Designing an antibody Fv against diadenosine hexaphosphate hydrolase

The target was diadenosine hexaphosphate hydrolase from Pseudovibrio.

Target sequence: MTLGVRVAAFDSENRVLLVRHQYLTGWYLPGGGVDAGETLAEAARRELYEETGYGCNLDLVLLSMYFNRMGTGRDHVGLFKAVLTGQDADWRRPVMEIAELQLFAMDALPEGLSPATQRRLHEIADNRAPQPYW

Starting antibody Fv: VH: EVQLVQSGAEVKKPGSSVKVSCKASGGTSRKIFLSWVRQAPGQGLEWMGVIVIRHGIANYAQKFQGRVTITADESTSTAYMELSSLRSEDTAVYYCARTLFINGTADYWGQGTLVTVSS VL: NFMLTQPHSVSESPGKTVTISCTRSSGSITSTFVQWYQQRPGSAPTTVIYEGGKRPSGVPDRFSGSIDSSSNSASLTISGLKTEDEADYYCQSFEGSQFAQVFGGGTKLTVL

Computed backbone of the complex, before any changes:
Amino acid sequence: MTLGVRVAAFDSENRVLLVRHQYLTGWYLPGGGVDAGETLAEAARRELYEETGYGCNLDLVLLSMYFNRMGTGRDHVGLFKAVLTGQDADWRRPVMEIAELQLFAMDALPEGLSPATQRRLHEIADNRAPQPYW
Amino acid sequence: EVQLVQSGAEVKKPGSSVKVSCKASGGTSRKIFLSWVRQAPGQGLEWMGVIVIRHGIANYAQKFQGRVTITADESTSTAYMELSSLRSEDTAVYYCARTLFINGTADYWGQGTLVTVSS
Amino acid sequence: NFMLTQPHSVSESPGKTVTISCTRSSGSITSTFVQWYQQRPGSAPTTVIYEGGKRPSGVPDRFSGSIDSSSNSASLTISGLKTEDEADYYCQSFEGSQFAQVFGGGTKLTVL
């Protein structure tokens, strides 16, 4: 069983921060696995910083938990909503992991969103009830 | 500290397969790739492929596409490289190496596994 | 997809300075980091230079790396050459879009 987190992080202009990985096709919400000894919210803020250099509000909100059909059949993902506080000027992009990061207006989302990212952003934008699957 | 310990030397016949293991210990970061690199006697280093352990995503050098399979078991911190349809030119020392996400450096290498393919 | 070309061998006397080149065939040498590895006979490679010019802890400051964008090459320079520096040296870089790693062909350094 694994726990992962993903973060829909928004700036003051309601633009969402997305990443493109070197090893995955498409645009994704920042995120990753939960390490031993940390809460889901701590993992969400840590992964956001590691992948993008951005900080966010401490009171970020868990929107829902989703079952991820891909993987071991026991993998769950927590989706957080967060407000960006700024990017660390000393942050270095992990060049073997993150190819690109960008802020997108919700009405101008890029082509090539991962299917899961598209579903989650659609749920947020239209205030829809979360589905059970990632 | 970080260690990569590989399985022992093997002698194989042409046409068979070999599966080499690489067990990582002492590290806690999930921000790495595990690469497989081989070296035939008297020859240079040859990259075979890589796995992103957290996601189980592997990528292979085109020369080995179709003959190599790289897998990982995160629960045991062990990666595997299987090379099929062995030929005498596959005789080499096979290394696993930890490659960092931040800069692409192979900062720790396994001790190497000699695979000898002879008739 | 690119290649890294190194001289097959170089030799120099103890105390002198040697430079090993690593030339990239296509795309810019500055587009991704260049690493240098030392390999002694019977041993696994070890890093002597990373990110073009940085030294890991324990590597003497007589090892240095540089990047020359005009010749599209990286260089490893070893000053104050010692007999223990006799080894094979490999440059390495990667293709960012597919995280494929590329090694140079290797350079045998002989210390006469």
């Amino acid at each position: 069983m694994t726990l992962g987190v993903r973060v829909a992080a928004f700036d003051s202009e309601n633009r969402v921060l997305l990443v493109r990985h070197q090893y995955l096709t498409g645009w994704y919400l920042p995120g990753g696995g939960v390490d031993a000894g940390e809460t889901l919210a701590e993992a969400a803020r840590r992964e956001l910083y590691e992948e993008t250099g951005y900080g966010c509000n401490l009171d970020l909100v868990l929107l829902s938990m989703y079952f991820n059909r891909m993987g071991t059949g026991r993998d769950h993902v927590g989706l957080f909503k967060a407000v960006l506080t700024g990017q660390d000027a000393d942050w270095r992009r992990p060049v073997m992991e993150i190819a690109e990061l960008q802020l997108f207006a919700m009405d101008a989302l890029p082509e090539g969103l991962s299917p899961a990212t598209q579903r989650r952003l659609h749920e947020i934008a239209d205030n829809r009830a979360p589905q059970p699957y990632w | 500290e970080v260690q990569l310990v590989q399985s022992g030397a093997e002698v194989k016949k042409p046409g068979s397969s070999v599966k080499v293991s690489c067990k990582a210990s002492g590290g806690t970061s999930r921000k790495i790739f595990l690469s497989w690199v081989r070296q035939a006697p008297g020859q240079g280093l040859e990259w075979m492929g890589v796995i992103v352990i957290r996601h189980g995503i592997a990528n292979y050098a085109q020369k080995f596409q179709g003959r190599v399979t790289i897998t990982a078991d995160e629960s045991t911190s062990t990666a595997y490289m299987e090379l099929s349809s062995l030929r005498s030119e596959d005789t080499a020392v096979y290394y696993c190496a930890r490659t960092l996400f931040i800069n692409g450096t192979a900062d720790y290498w396994g001790q190497g596994t000699l695979v000898t393919v002879s008739s | 997809n690119f290649m890294l070309t190194q001289p097959h061998s170089v030799s120099e006397s103890p105390g002198k300075t040697v430079t090993i080149s690593c030339t990239r065939s296509s795309g810019s040498i500055t587009s991704t980091f260049v690493q240098w590895y030392q390999q002694r006979p019977g041993s696994a490679p070890t890093t002597v230079i990373y990110e073009g010019g940085k030294r890991p802890s324990g590597v003497p400051d007589r090892f240095s790396g540089s990047i020359d964008s005009s010749s599209n090459s990286a260089s490893l320079t070893i000053s104050g050459l010692k007999t223990e520096d006799e080894a094979d040296y490999y440059c390495q870089s990667f293709e960012g879009s597919q995280f494929a790693q590329v090694f140079g062909g290797g350079t045998k350094l002989t210390v006469l």

The site consisted mostly of loops, including Gln22, Tyr23 and the stretch from Arg92 to Glu97, together with the helical residues Arg46, Glu47 and Glu50. All structures and binding effects described here were computed, not measured.

Binder residues carry H: for the heavy chain or L: for the light chain, and target residues have no prefix. Numbering is sequential along each chain. Each variant was made from and compared with the reference, the best design up to that point. The first reference was the starting Fv, which could not be placed reliably on the target.

Variant 1. Changing H:phenylalanine 101 to leucine and L:glycine 96 to asparagine was expected to enhance affinity, and this became the reference. A defined complex emerged, in which H:Leu101 of CDR-H3 formed backbone-to-backbone hydrogen bonds with Val95 and Met96 and rested against Glu97. L:Asn96 in CDR-L3 only grazed Gln22. Leucine may have let the backbones approach more easily than a rigid ring did, although neither substitution was tested alone.

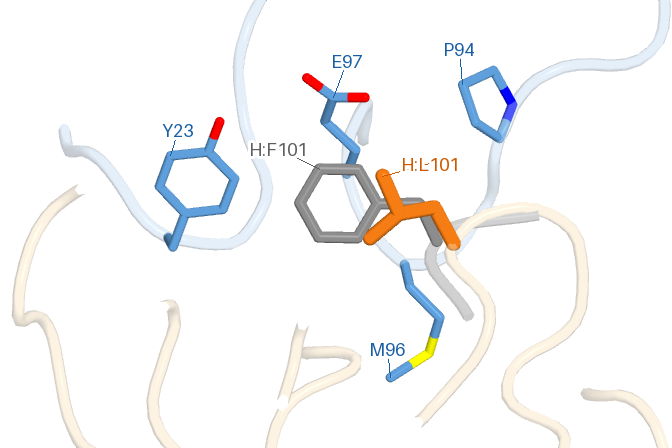
H:phenylalanine 101 to leucine beside Tyr23, Pro94, Met96 and Glu97, with the old side chain gray, the new one orange and target residues blue. In every panel, a dashed line is a polar contact in that particular model; the text counts only contacts that most of the models share.

Variant 2. Together, H:isoleucine 57 to valine, L:phenylalanine 33 to tyrosine and L:phenylalanine 94 to alanine were expected to reduce affinity and were dropped. H:Ile57 in CDR-H2 had lain against Tyr23 and Leu24, L:Phe33 against Val95, and L:Phe94 against Val95 and Met96. The variant had no dependable placement, perhaps because two hydrophobic contacts were trimmed at once.

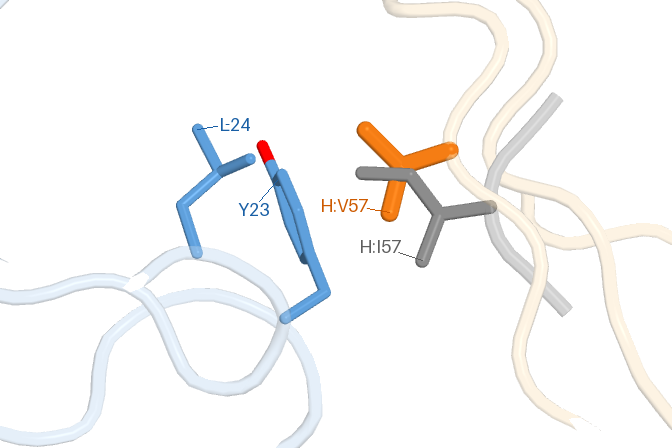
H:isoleucine 57 to valine beside Tyr23 and Leu24.

Variant 3. Reduced affinity was predicted for H:isoleucine 102 to serine, H:threonine 105 to glutamate and L:glutamine 101 to isoleucine, so the reference stood. H:Ile102 had leaned on Arg92, L:Gln101 had brushed Met96, and H:Thr105 had made no lasting contact. The binding mode became uncertain, possibly because serine offered little packing surface.

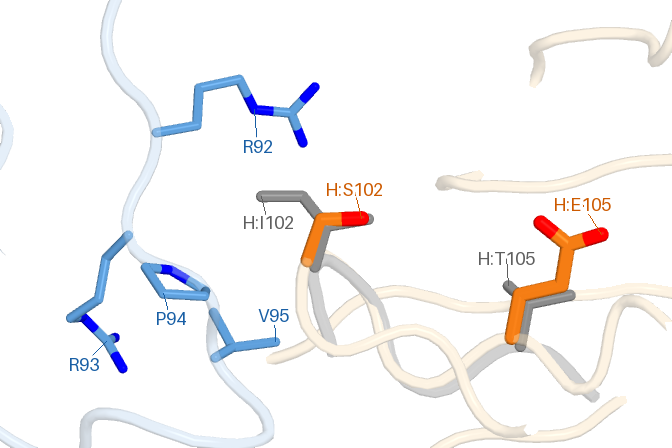
H:isoleucine 102 to serine and H:threonine 105 to glutamate, with Arg92 through Val95.

Variant 4. H:phenylalanine 33 to tyrosine, H:leucine 101 to phenylalanine and H:isoleucine 102 to valine were expected to reduce affinity greatly and were discarded. H:Phe33 in CDR-H1 had touched Tyr23, Met96 and Glu97, while the other two had held the target loop. No reliable complex remained. Restoring the starting ring at H:101 was a plausible cause, though not an isolated one.

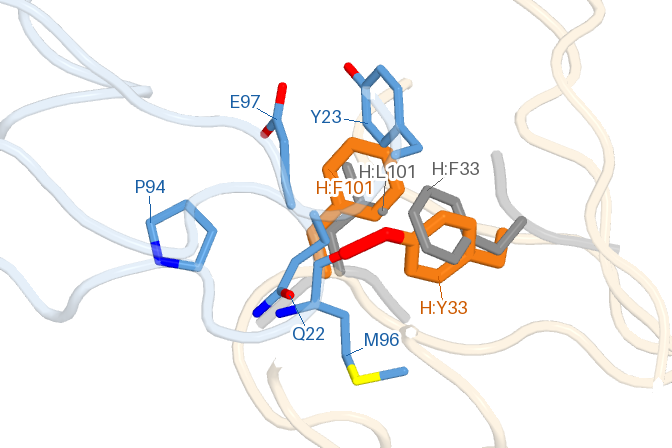
H:leucine 101 to phenylalanine and H:phenylalanine 33 to tyrosine near Tyr23, Met96 and Glu97.

Variant 5. With H:valine 52 to tryptophan, L:glutamate 51 to tryptophan and L:glutamine 98 to isoleucine, expected affinity fell sharply, and none was kept. H:Val52 had contacted Tyr23, L:Glu51 in CDR-L2 had formed a salt bridge with Arg92, and L:Gln98 had lacked a steady partner. Two bulky rings and a lost charge pair could explain why the Fv no longer settled convincingly.

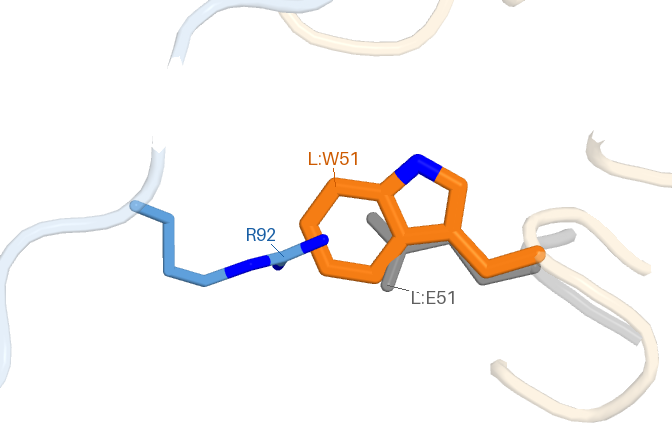
L:glutamate 51 to tryptophan beside Arg92, with the variant overlaid on the reference pose.

Variant 6. A large reduction in affinity was expected from H:threonine 99 to glycine, H:isoleucine 102 to valine, L:phenylalanine 94 to glutamate and L:glutamine 98 to serine, and the set was dropped. H:Thr99 had touched Met96, H:Ile102 had met Arg92, and L:Phe94 had covered Val95 and Met96. Placement became unreliable, perhaps because burying a carboxylate against nonpolar side chains is costly.

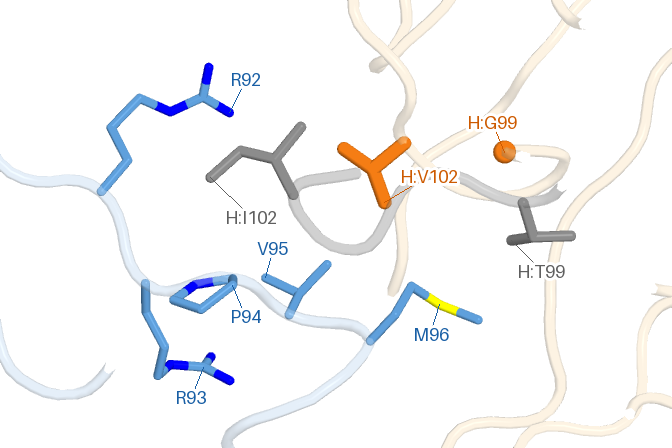
H:isoleucine 102 to valine and H:threonine 99 to glycine, overlaid on the reference pose with Arg92 through Met96.

Variant 7. H:threonine 105 to glutamate, L:phenylalanine 33 to tyrosine and L:phenylalanine 94 to proline were expected to enhance affinity and were carried forward. L:Tyr33 in CDR-L1 preserved the Val95 contact, L:Pro94 kept Met96 but released Val95, and H:Glu105 stayed unengaged. Elsewhere, H:Ile102 gained a backbone hydrogen bond with Val95, suggesting that the combination seated CDR-H3 better.

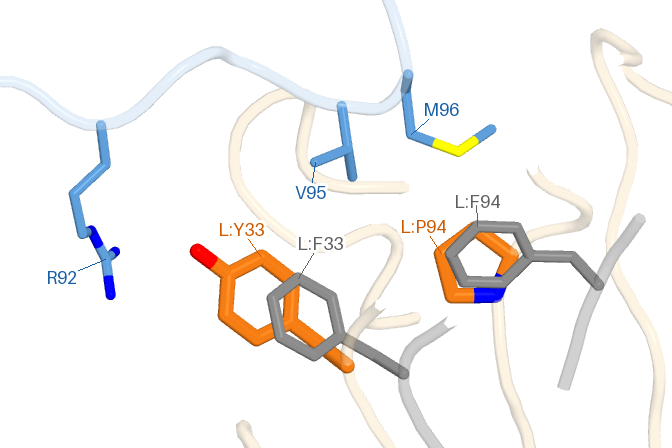
L:phenylalanine 33 to tyrosine and L:phenylalanine 94 to proline near Arg92, Val95 and Met96.

Variant 8. Combining H:valine 52 to leucine, H:leucine 101 to valine and H:asparagine 103 to isoleucine was expected to reduce affinity severely, leaving the reference in place. H:Val52 had met Tyr23, H:Leu101 had bonded to the target backbone, and H:Asn103 had skimmed Val95. No trustworthy arrangement was found. Valine and isoleucine branch close to the backbone and may have distorted CDR-H3.

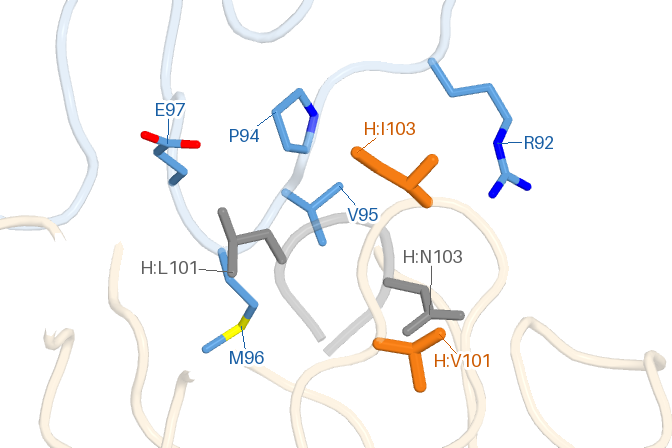
H:leucine 101 to valine and H:asparagine 103 to isoleucine, overlaid on the reference pose near Val95, Met96 and Glu97.

Variant 9. The pair H:isoleucine 102 to lysine and L:glycine 53 to asparagine was expected to reduce affinity and was not adopted. H:Lys102 retained Pro94 packing and the Val95 backbone bond but left Arg92, while L:Asn53 made no steady contact. L:Tyr33 reached Arg92, L:Asn96 reached Val95, and the like charges of L:Lys54 and Arg92 separated. Loss of the salt bridge from L:Glu51 to Arg92 may have outweighed these gains.

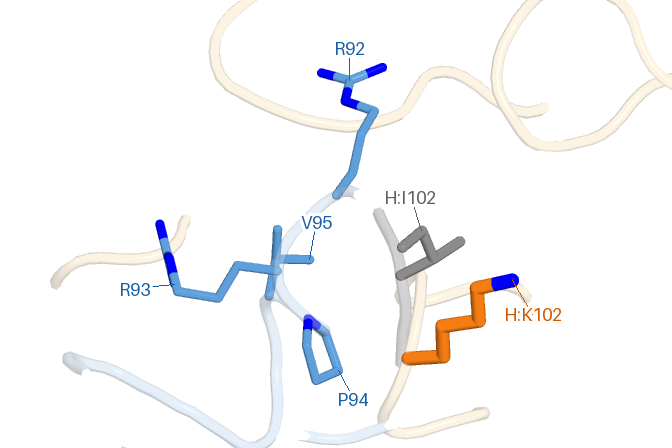
H:isoleucine 102 to lysine beside Arg92 through Val95.

Variant 10. Enhanced affinity was expected from H:alanine 58 to threonine, H:isoleucine 102 to lysine and H:asparagine 103 to serine, which gave the new reference. H:Lys102 again held Pro94 and Val95, H:Ser103 lightly touched Val95 and Met96, and H:Thr58 had no partner. H:Leu101 gained packing with Met96 and L:Tyr33 with Arg92, although H:Phe33 and H:Val52 left Tyr23, H:Thr99 left Met96, and H:Lys31 neared the positive Arg46. This time the Arg92 salt bridge survived, which may explain the contrast with variant 9.

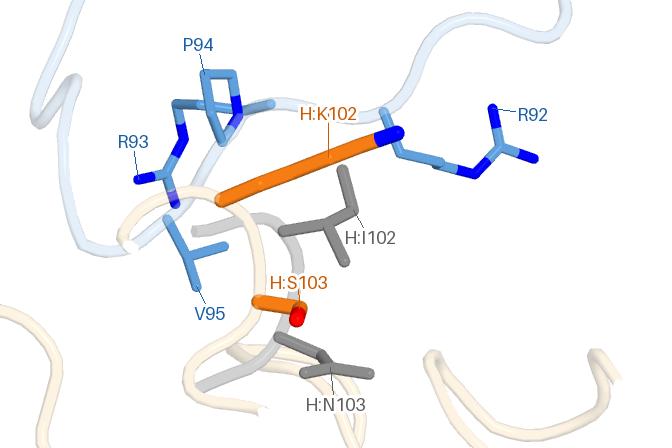
H:isoleucine 102 to lysine and H:asparagine 103 to serine beside Arg92 through Val95.

Variant 11. H:serine 103 to valine, L:glutamate 95 to leucine and L:phenylalanine 99 to valine were expected to reduce affinity substantially and were rejected. H:Val103 lost serine's faint contacts, and position L:95 grazed Val95 instead of Met96. L:Val99 still reached Gln22, Tyr23 and Met96, and packing even grew elsewhere. The contacts did not explain the drop, though valine offers less surface than a ring.

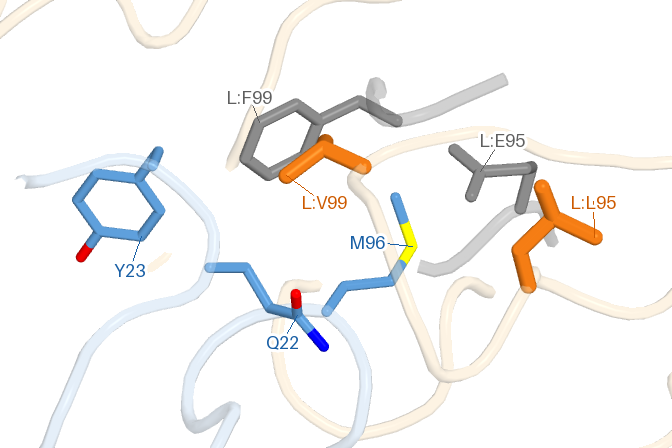
L:phenylalanine 99 to valine and L:glutamate 95 to leucine near Gln22, Tyr23 and Met96.

Variant 12. For H:lysine 102 to serine, H:alanine 106 to leucine, L:asparagine 96 to aspartate and L:serine 97 to lysine, the prediction was greatly reduced affinity, so the reference held. H:Ser102 kept the Val95 backbone bond but lost Pro94, and L:Asp96 traded Val95 packing for a backbone hydrogen bond to Gln22. H:Lys31 lost its Glu50 salt bridge and Glu97 contact. These losses probably exceeded the packing gained elsewhere.

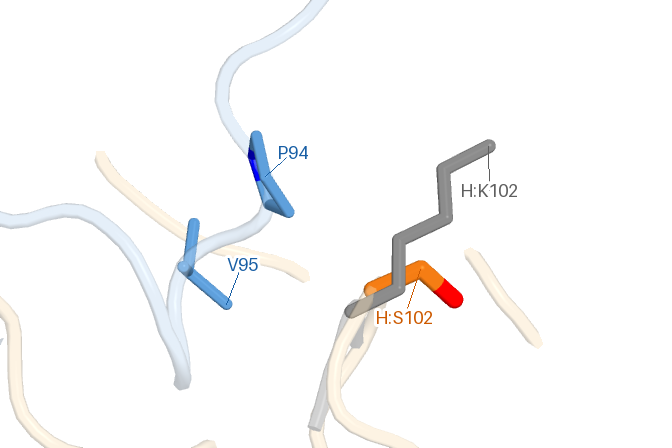
H:lysine 102 to serine beside Pro94 and Val95.

Variant 13. H:leucine 101 to phenylalanine, L:proline 94 to glycine and L:asparagine 96 to leucine were expected to reduce affinity steeply and were set aside. H:Leu101 had bonded to the backbone of Met96 and Glu97, L:Pro94 had touched Met96, and L:Asn96 had touched Val95. As in each earlier design with H:Phe101, the complex was poorly defined, although glycine may also have loosened CDR-L3.

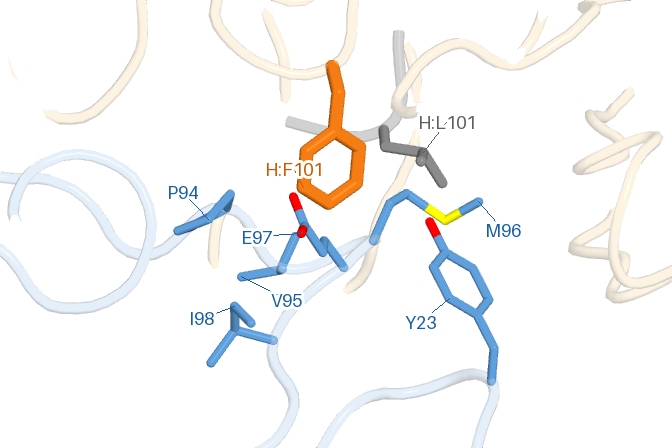
H:leucine 101 to phenylalanine near Tyr23 and Pro94 through Ile98.

Variant 14. Changing H:leucine 34 to isoleucine, L:glycine 53 to asparagine and L:glutamine 98 to serine was expected to enhance affinity, and all were kept. None contacted the target consistently, before or after. H:Lys31 lost a salt bridge with the target's Glu51, and L:Phe99 left Gln22, so the contacts offered no reason for the gain.

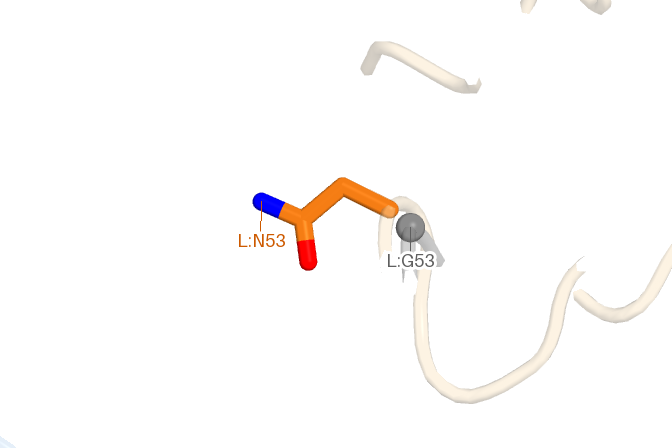
L:glycine 53 to asparagine, with no target residue near enough to draw.

Variant 15. H:threonine 28 to serine, H:threonine 99 to glycine and L:glutamate 95 to valine were expected to leave affinity about the same, and the reference was retained. Neither the old nor the new residues engaged the target. H:Arg30 gained salt bridges with Glu47 and Glu50 and H:Leu101 met Glu97, while H:Lys31 lost its Glu97 salt bridge. Exposed charge pairs often add little because water competes for them.

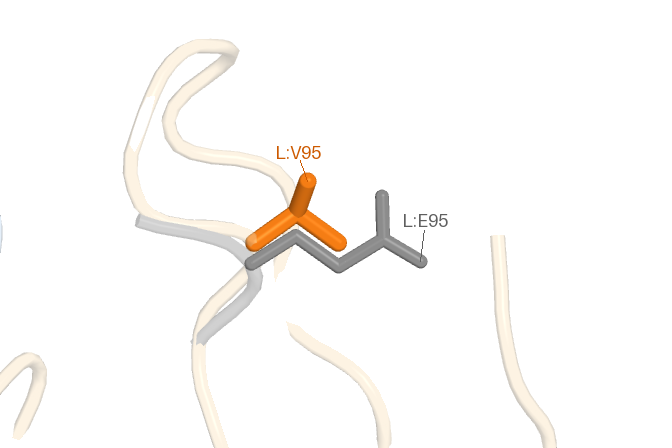
L:glutamate 95 to valine, with no target residue within drawing range.

Variant 16. Together, H:isoleucine 53 to proline, H:threonine 99 to glycine, H:alanine 106 to leucine and L:glycine 52 to asparagine were expected to enhance affinity and entered the reference. None of these positions held the target directly. However, H:Lys102 gained a hydrogen bond to the Arg92 backbone, L:Glu51 settled against Arg92 and H:Leu101 against Glu97, while H:Lys31 lost its Glu97 salt bridge. The substitutions may have worked by reshaping the binding loops.

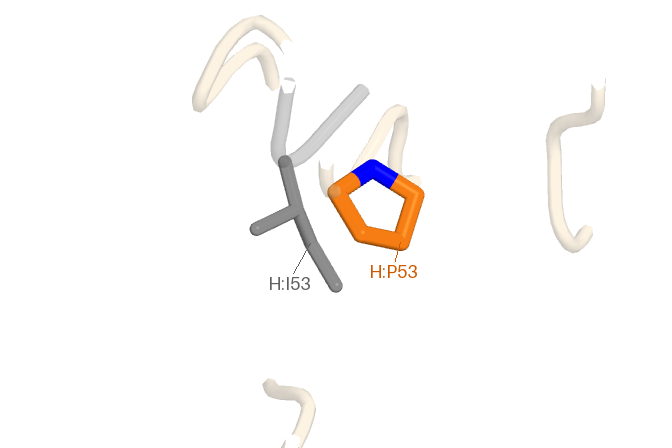
H:isoleucine 53 to proline, with no target residue close enough to show.

Variant 17. H:lysine 102 to methionine, L:tyrosine 33 to proline and L:phenylalanine 99 to tyrosine were expected to reduce affinity greatly and were not kept. H:Met102 preserved the Pro94 and Val95 contacts but lacked lysine's hydrogen bond to Arg92. L:Pro33 kept only Val95, losing Arg92 packing and a bond to the Arg93 backbone. L:Tyr99 exchanged Tyr23 packing for a bond to the Met96 backbone. L:Glu51 and L:Asn53 also lost hydrogen bonds with Arg92, so disruption around that arginine was the likely cause.

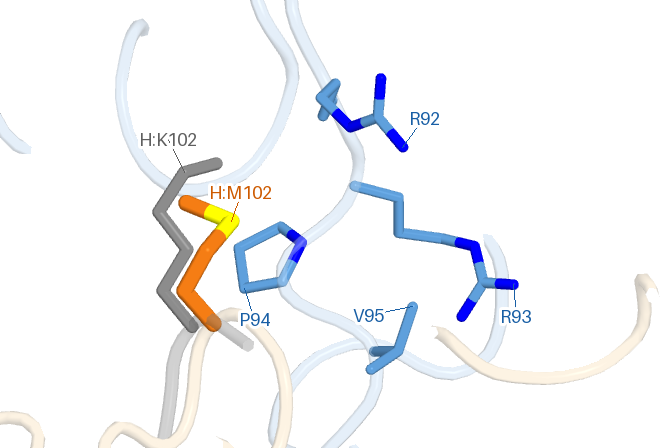
H:lysine 102 to methionine beside Arg92 through Val95.

The best design was variant 16, which also carried the substitutions of variants 1, 7, 10 and 14. Its interface was modelled with confidence, and its predicted affinity was far better than that of the starting Fv.

Final sequence: VH: EVQLVQSGAEVKKPGSSVKVSCKASGGTSRKIFISWVRQAPGQGLEWMGVIVPRHGITNYAQKFQGRVTITADESTSTAYMELSSLRSEDTAVYYCARGLLKSGELDYWGQGTLVTVSS VL: NFMLTQPHSVSESPGKTVTISCTRSSGSITSTYVQWYQQRPGSAPTTVIYENNKRPSGVPDRFSGSIDSSSNSASLTISGLKTEDEADYYCQSPENSSFAQVFGGGTKLTVL

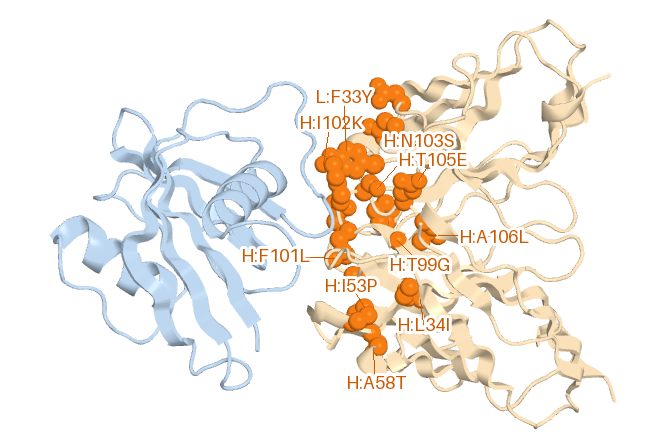
The whole final complex, with the target pale blue, the binder pale orange and side chains that differ from the start as orange spheres.

The predictions favored a binder that gripped the loop from Arg92 to Glu97 by its backbone, using H:101 and H:102. Leucine was preferred at H:101. At H:102, lysine offered both a long chain to cover Pro94 and a hydrogen bond donor for the Arg92 backbone. Arg92 was further held by acidic L:Glu51, polar L:Asn53 and aromatic L:Tyr33.

Around this center, the predictions favored largely nonpolar packing: H:Phe33, L:Pro94 and L:Phe99 on Met96, and H:His55, H:Ile57 and L:Phe99 on Tyr23. L:Tyr33 and L:Asn96 covered Val95, while positive H:Lys31 paired with Glu47 and Glu50.

They disfavored variants with phenylalanine or valine at H:101, serine or valine at H:102, alanine, glycine or glutamate at L:94, or broken polar contacts to Arg92. Because substitutions always came in groups, these preferences remained inferences, and several retained residues, including H:Lys102 and L:Tyr33, also appeared in combinations predicted to reduce affinity.